# Designing a minibinder against an SRPBCC domain protein

The target is an SRPBCC domain-containing protein from Pseudomonadota.

Target sequence: MDNHAAAGEDYARRLSIQAPIDRVYALLTTLEGIEAWWEGRVSGDPGELGELRFGAEDSDDYARIQVAGASFPSDVAWSVLEDSGYGDQVLDTTMVFHLQEELDASTCLTFRHQGLTPLLDCFVDCTTGWDHRLERIKRVAERDTA

Starting binder sequence: PGDLTPEEIAELGRELEAAPVPADALRLLLAAWRRAASPEQKEFFAQLIRAQFKAVIPDLVERDRRRNGQ

Folding the sequences together gives this model.
């Protein structure tokens, strides 16, 4: 609970993932990897300055995402170009993933969604969705490493 | 629509200097990159985006440290 943003602060989380950093990085930078933890279709180009389209499982909702940066093996940033459900609330907000390799070969994932604050009407829905998706990243990454 | 003019580039420079955090500067550069029409101007902004992206990471780490270290 202690990783939730304070009032007026951006959503942020830190996770310990029992998987190699390259494995976690691939889950953020390949279509197959992203689809493994995103609940919906993912298409487009996950590389630097590419555009991704994130679909939903149960609706026609979608988000268009600009890959603002991808630096192997540790750093990925996405920016929202369009979100059919939340509209202008999340437009131009930025998602930043930072990975650090630990001595035991696990990975520390630090995530921040800059612009996603409690002032937005969608805050509860978006943070609930991120809590769920970040846990899925952890589970998927750990599933293939023993 | 089309490339940024010299006046628009100068204004962008002022906005970048005033940006409160590196992610805000990154957002501004992304908007300029998307708008730029010529390959030359797109590459110019792409290089700036790469540099600014490198700045976002230390800021994220420091903000995470302060929140969890306080």
């Amino acid at each position: 609970m202690d990783n939730h943003a304070a009032a007026g602060e951006d959503y942020a989380r830190r996770l310990s993932i029992q998987a190699p950093i390259d494995r976690v990085y691939a889950l953020l930078t390949t279509l197959e990897g992203i689809e493994a933890w995103w609940e919906g279709r993912v298409s487009g180009d996950p590389g630097e300055l590419g555009e991704l389209r994130f679909g939903a499982e149960d609706s026609d909702d979608y988000a268009r995402i600009q890959v603002a940066g991808a630096s192997f093996p540790s750093d990925v940033a996405w920016s929202v170009l369009e979100d059919s459900g939340y509209g202008d609330q999340v437009l131009d907000t930025t998602m930043v993933f930072h990975l650090q390799e630990e001595l035991d070969a696990s990975t520390c994932l630090t995530f921040r969604h800059q612009g996603l604050t409690p002032l937005l009407d969608c805050f509860v829905d978006c943070t609930t969705g991120w809590d769920h998706r970040l846990e899925r990243i952890k589970r998927v990454a750990e599933r293939d490493t023993a | 629509p089309g490339d940024l003019t010299p006046e628009e580039i100068a204004e962008l420079g002022r906005e970048l200097e005033a940006a409160p955090v590196p992610a805000d500067a990154l957002r501004l550069l992304l908007a300029a990159w998307r708008r730029a029409a010529s390959p030359e101007q797109k590459e110019f902004f792409a290089q700036l985006i790469r540099a600014q992206f490198k700045a976002v990471i230390p800021d994220l780490v420091e903000r995470d440290r302060r929140r969890n270290g306080q």

All structures and binding outcomes here are computed predictions, and none has been measured in an experiment.

## The binder's two interface helices

Trial 1 makes the substitution W33L in binder helix 2, where Trp33 rests against Leu49 on a target strand. Predicted affinity falls sharply. Leu33 still touches Leu49, while far away binder Asn68 loses its contact with target Arg14. A leucine probably cannot cover this hydrophobic spot as fully as the broad indole ring.

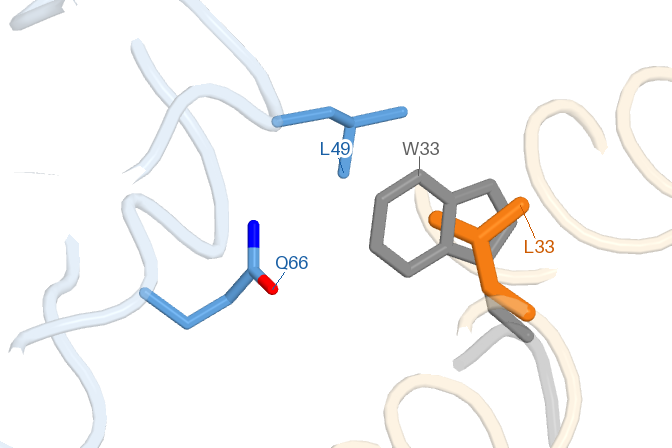
W33L, with the old side chain in gray, the new one in orange and target Leu49 and Gln66 in blue. Each close-up shows one of several predicted models, with close polar atoms joined by dashes; the text counts only contacts that most of the models share.

Trial 2 applies I57M/N68R to helix 3 of the starting design. Ile57 lies against target Asp75 and His98, and Asn68 against target Arg14. The variant ranks lower. Met57 keeps only Asp75, Arg68 puts a positive charge beside Arg14, and other helix 3 residues lose packing against target Ala12, Thr110 and Arg112. Either a poorer fit or charge repulsion could be responsible.

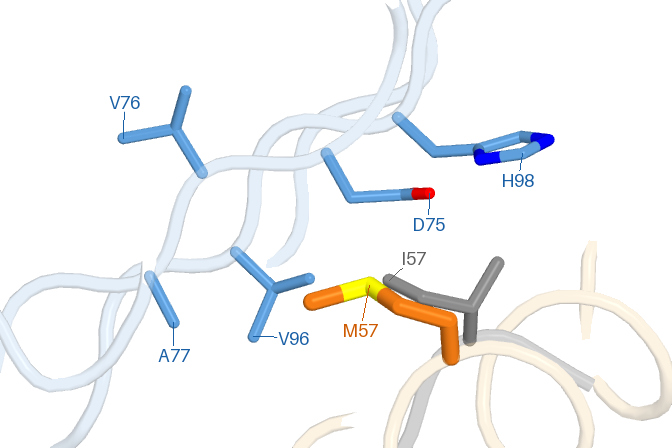
I57M beside target Asp75, Val96 and His98.

In trial 3, F53K replaces a helix 3 ring that spreads across target Gly69, Ala70, Asp75, Val76 and Ala77. The modelled interface deteriorates badly. The variant has no reliable bound position, so its contacts cannot be described. The small glycine and alanines likely form a shallow surface that suits a flat ring and offers little to a buried charge.

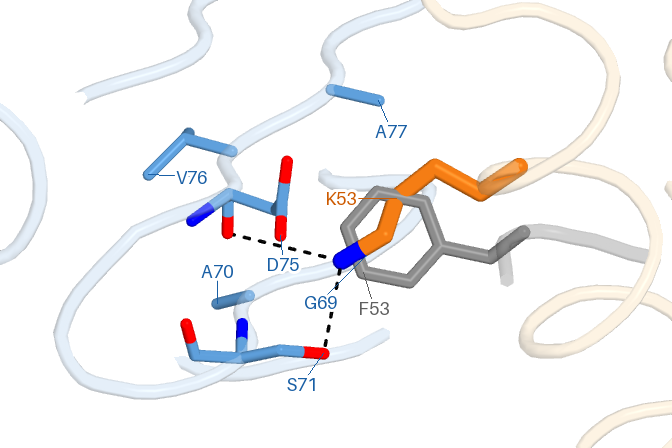
F53K with target Gly69, Ala70, Asp75, Val76 and Ala77.

## Packing against the target's strands

Trial 4 combines A46K/L60V, both in helix 3. Ala46 only grazes target Leu49, whereas Leu60 sits among target Val96, His98, Thr110 and Arg112. Predicted affinity rises, and both substitutions are carried forward in the best design so far. Lys46 now packs against Leu49, presumably through the hydrocarbon part of its side chain, and Val60 keeps just Val96 and Arg112. The gain could come from added reach at position 46, an easier fit at position 60, or both.

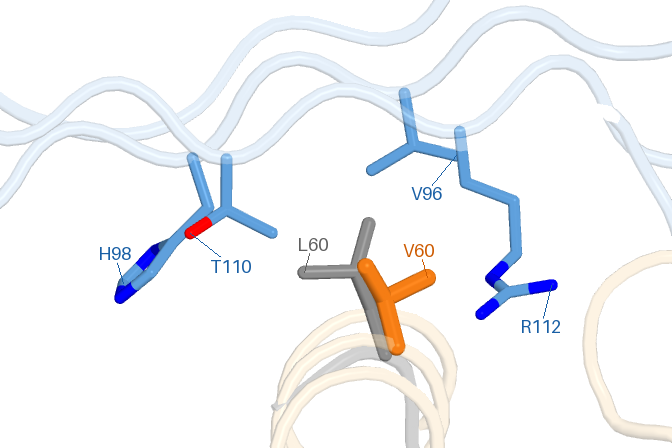
L60V among target Val96, His98, Thr110 and Arg112.

Trial 5, I57V, removes one carbon from the helix 3 isoleucine that meets target Asp75 and His98. It is predicted to weaken binding. Val57 has the same partners, so the contacts alone do not explain the loss, though the shorter side chain may fill the space less snugly.

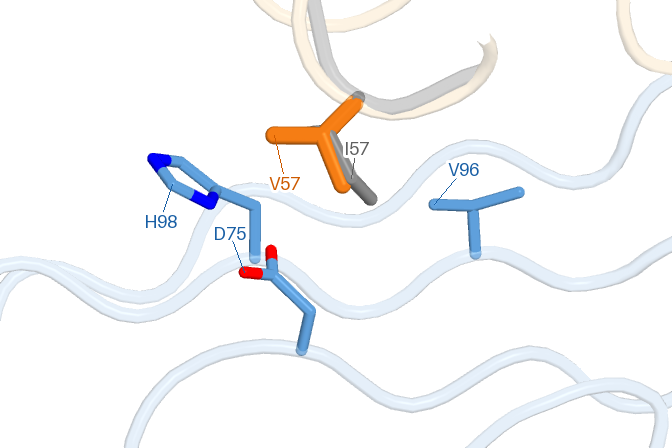
I57V next to target Asp75, Val96 and His98.

Trial 6 places a different aromatic residue in helix 2 with W33Y, replacing the tryptophan over target Leu49. The design ranks lower than the best so far. Tyr33 holds on to Leu49, and binder Arg34 gains a contact with target Gln66. Since leucine and tyrosine both keep Leu49 and both fall short, the size of the tryptophan ring seems to matter.

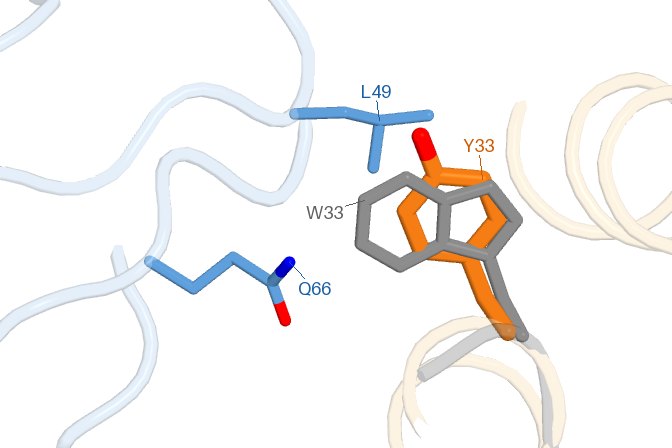
W33Y beside target Leu49 and Gln66.

Trial 7 is V56R, at a helix 3 valine that leans on target Val96. Predicted affinity falls steeply. Arg56 finds no lasting partner, binder Val60 parts from target Arg112, and binder Arg63 loses its salt bridge to target Asp10. A long, charged side chain appears unable to replace the compact nonpolar contact, and it may unsettle the next turns of the helix.

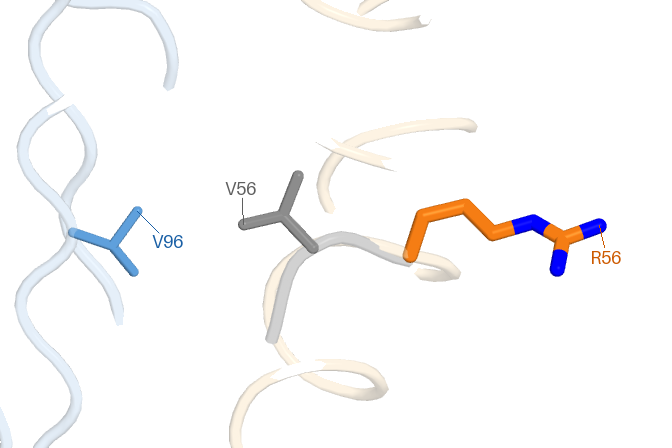
V56R opposite target Val96.

In trial 8, V61L enlarges a helix 3 residue that touches target His98. The substitution is predicted to be neutral and is not kept. Leu61 meets the same histidine, which suggests there is room for an extra carbon but little to gain from it.

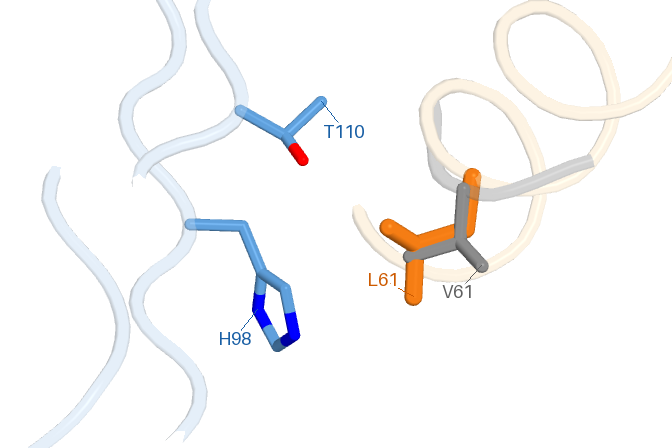
V61L near target His98 and Thr110.

Trial 9 introduces V60F where binder Val60 contacts target Val96 and Arg112. This variant ranks far lower. Phe60 keeps those partners and also reaches target His98 and Thr110, just as the original leucine did. Touching more of the target is no guarantee of a better fit: the bulky ring may prop the helix away from the strands.

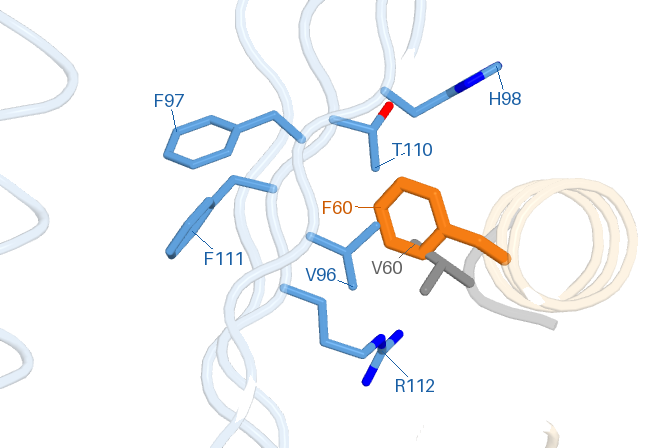
V60F among target Val96, His98, Thr110 and Arg112.

## Around target Arg14 and Arg112

Trial 10, D64V, changes a helix 3 aspartate that forms a salt bridge with target Arg14 and lies against target Thr110. The modelled interface deteriorates. Val64 retains Thr110 but cannot pair with the arginine. A new salt bridge appears between binder Asp59 and target Arg112, apparently without making up for the lost one.

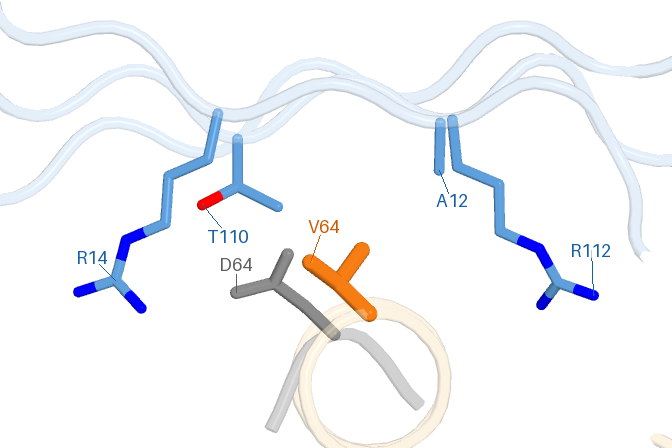
D64V with target Ala12, Arg14, Thr110 and Arg112.

Trial 11 makes A23E in helix 2, where Ala23 touches target Gln114. Predicted affinity is essentially unchanged, so alanine stays. Glu23 keeps Gln114, reaches target Thr94 and forms a salt bridge with target Arg112. The cost of drawing a flexible, charged side chain out of water may cancel what these contacts offer.

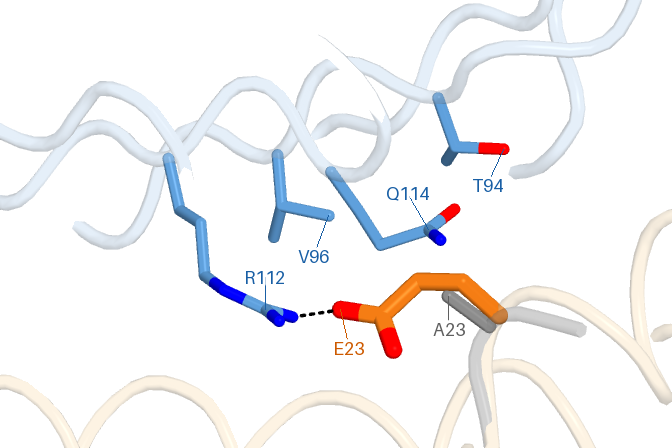
A23E near target Thr94, Arg112 and Gln114.

Trial 12 is R63K in helix 3. Arg63 forms a salt bridge with target Asp10 and a hydrogen bond with target Gln114, and it presses against the similarly charged target Arg112. The modelled interface improves, and Lys63 joins Lys46 and Val60 in the best design so far. The lysine keeps only the packing against Arg112. Ending the close approach of two arginine head groups may help, but lysine is positive too and favorable contacts are lost, so the explanation is uncertain.

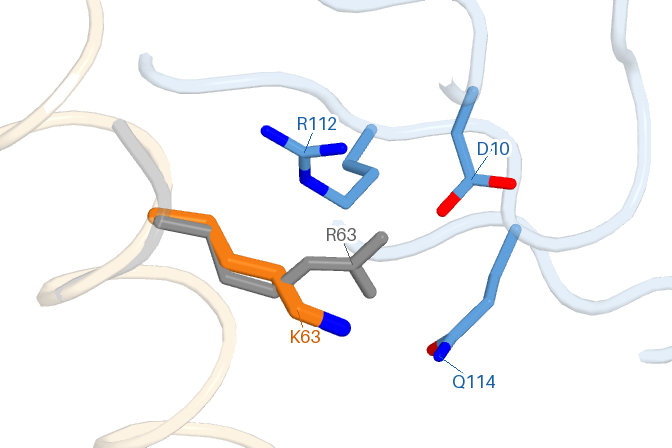
R63K beside target Asp10, Arg112 and Gln114.

Trial 13, K46A/K63Q, replaces the binder lysines that rest on target Leu49 and Arg112, respectively. The pair is predicted to be deleterious. Ala46 once again hardly reaches Leu49, while Gln63 stays against Arg112 and adds a hydrogen bond to it. Reduced packing on Leu49 is a plausible cause, although the glutamine could contribute as well.

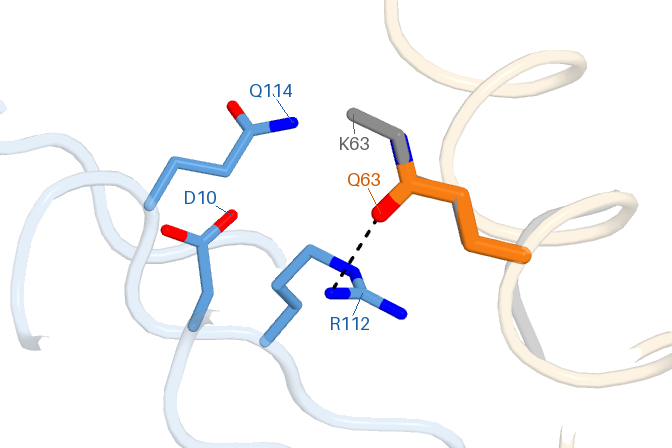
K63Q beside target Asp10, Arg112 and Gln114.

Trial 14 brings together I57V/K63Q in helix 3, where Ile57 contacts target Asp75 and His98, and Lys63 contacts target Arg112. Predicted affinity falls a long way. Val57 keeps its partners, and Gln63 again hydrogen bonds to Arg112, so the contacts offer no clear reason. The loss is larger than that from I57V alone in an earlier design, hinting that glutamine carries a cost of its own.

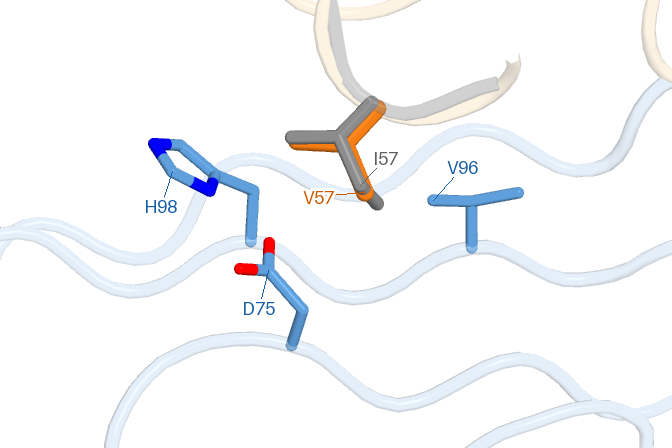
I57V with target Asp75, Val96 and His98.

Trial 15 alters both interface helices with A23L/N68D. Binder Ala23 sits against target Gln114, and binder Asn68 against target Arg14. The result ranks far below the best design so far. Locally the changes look attractive, as Leu23 adds target Thr94 and Val96, and Asp68 forms a salt bridge with Arg14. However, binder Leu26 comes off target Ala68, and binder Val56 comes off Val96. The new contacts may displace more useful packing, though neither substitution can be singled out.

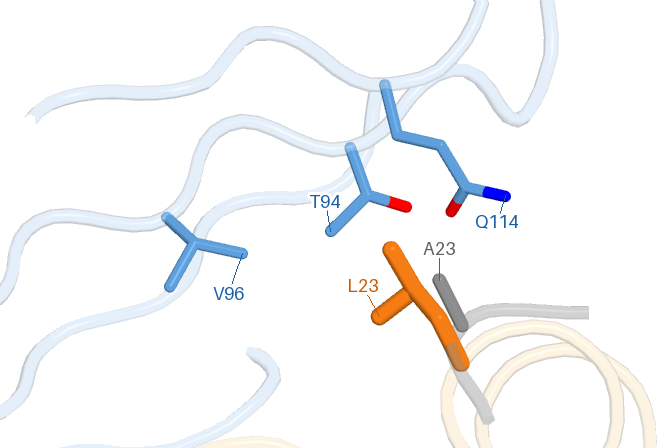
A23L near target Thr94, Val96 and Gln114.

## Across the face of helices 2 and 3

Trial 16, W33Y/K63Q, changes the binder tryptophan on target Leu49 and the binder lysine on target Arg112. It is predicted to weaken binding greatly. Both new residues keep those partners, and Gln63 makes its hydrogen bond to Arg112, but binder Leu26 loses target Ala68. Tyrosine was already unfavorable in trial 6, and the glutamine may compound its effect.

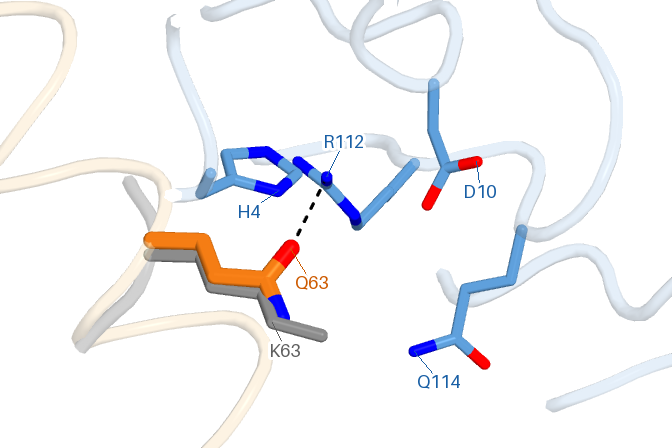
K63Q with target His4, Asp10, Arg112 and Gln114.

Trial 17 makes I57V alone, now in the design carrying Lys63, again shortening the residue against target Asp75 and His98. The variant ranks lower. This time Val57 loses His98, while binder Arg67 gains a hydrogen bond to the backbone of target Ala12. With both methionine and valine appearing only in poorer designs, isoleucine's shape seems the best match of those tried. The loss is also milder than in trial 14, which differs only by K63Q, supporting lysine over glutamine at position 63.

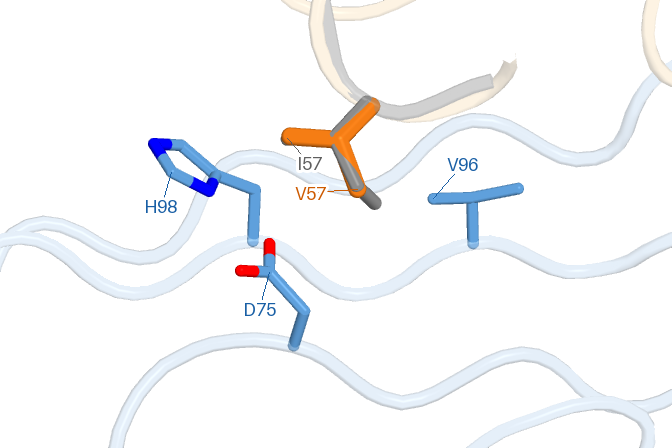
I57V facing target Asp75, Val96 and His98.

Trial 18 is W33Y/K63N, again at the binder residues that meet target Leu49 and Arg112. The modelled interface deteriorates severely. Tyr33 and Asn63 preserve those contacts, and binder Arg34 gains a hydrogen bond to target Gln66. Nothing in the contacts accounts for so large a drop, though two smaller side chains may simply cover less of the target.

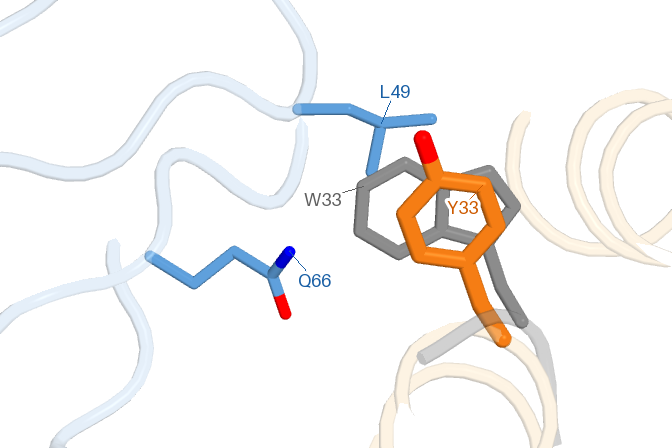
W33Y next to target Leu49 and Gln66.

Trial 19 combines V21S/L26F. Val21, in a binder loop, only brushes target Gln114, and Leu26 in helix 2 lies on target Ala68. The pair is predicted to be neutral and is not carried forward. Ser21 has no persistent contact, while Phe26 spans target Ala68 and Ala77, and binder Trp33 and Arg34 pick up target Gln66. Meanwhile, binder Ile49, Phe53 and Val56 lose target Leu49, Ala70 and Val96, respectively. Gains along helix 2 seem to be offset by losses along helix 3.

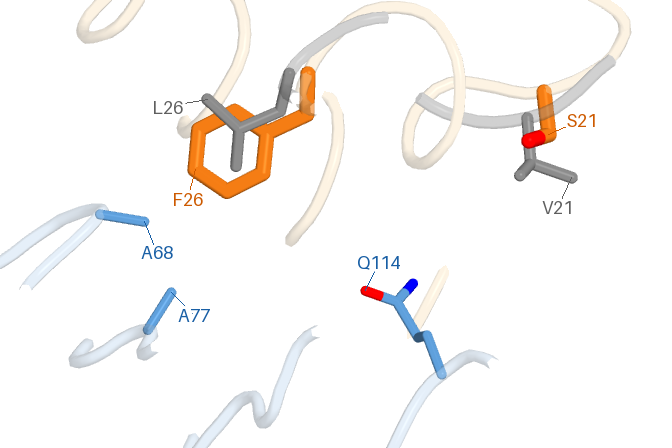
V21S/L26F with target Ala68, Ala77 and Gln114.

## The whole interface

The best design overall comes from trial 12 and carries A46K/L60V/R63K. It ranks far higher than the starting design, and its interface is predicted with confidence.

Final binder sequence: PGDLTPEEIAELGRELEAAPVPADALRLLLAAWRRAASPEQKEFFKQLIRAQFKAVIPDVVEKDRRRNGQ

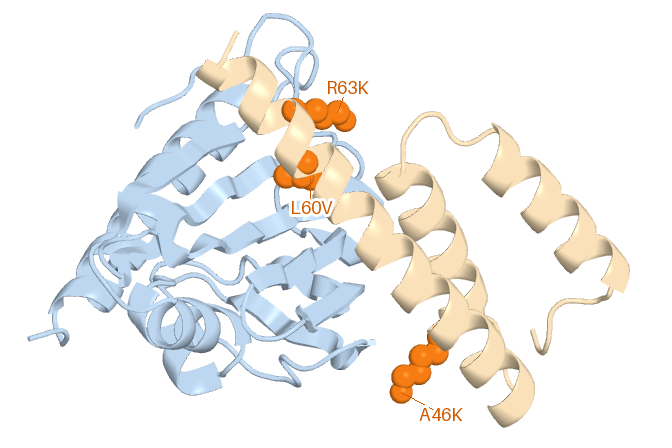
The final complex, with the target in pale blue, the binder in pale orange and the A46K/L60V/R63K side chains as orange spheres.

The predictions favor a binder that lays well-fitted nonpolar side chains across the target's strands. On the binder, that means a large aromatic Trp33 over target Leu49, a flat Phe53 on the surface around target Gly69 and Ala77, a compact Val56 against target Val96, and Ile57 against target Asp75 and His98. A small valine at position 60 and a lysine at position 46 that reaches target Leu49 are favored as a pair. Position 61 accepts either valine or leucine.

Toward the end of helix 3, the predictions favor an acidic Asp64 paired with target Arg14, and Lys63 alongside target Arg112 in preference to arginine or glutamine.

They argue against long, charged residues at binder positions 53 and 56, smaller side chains at 33 and 57, and a bulky ring at 60. Extra salt bridges and hydrogen bonds do not reliably raise predicted affinity, so a new contact is best judged by whether it leaves the packing of both helices intact.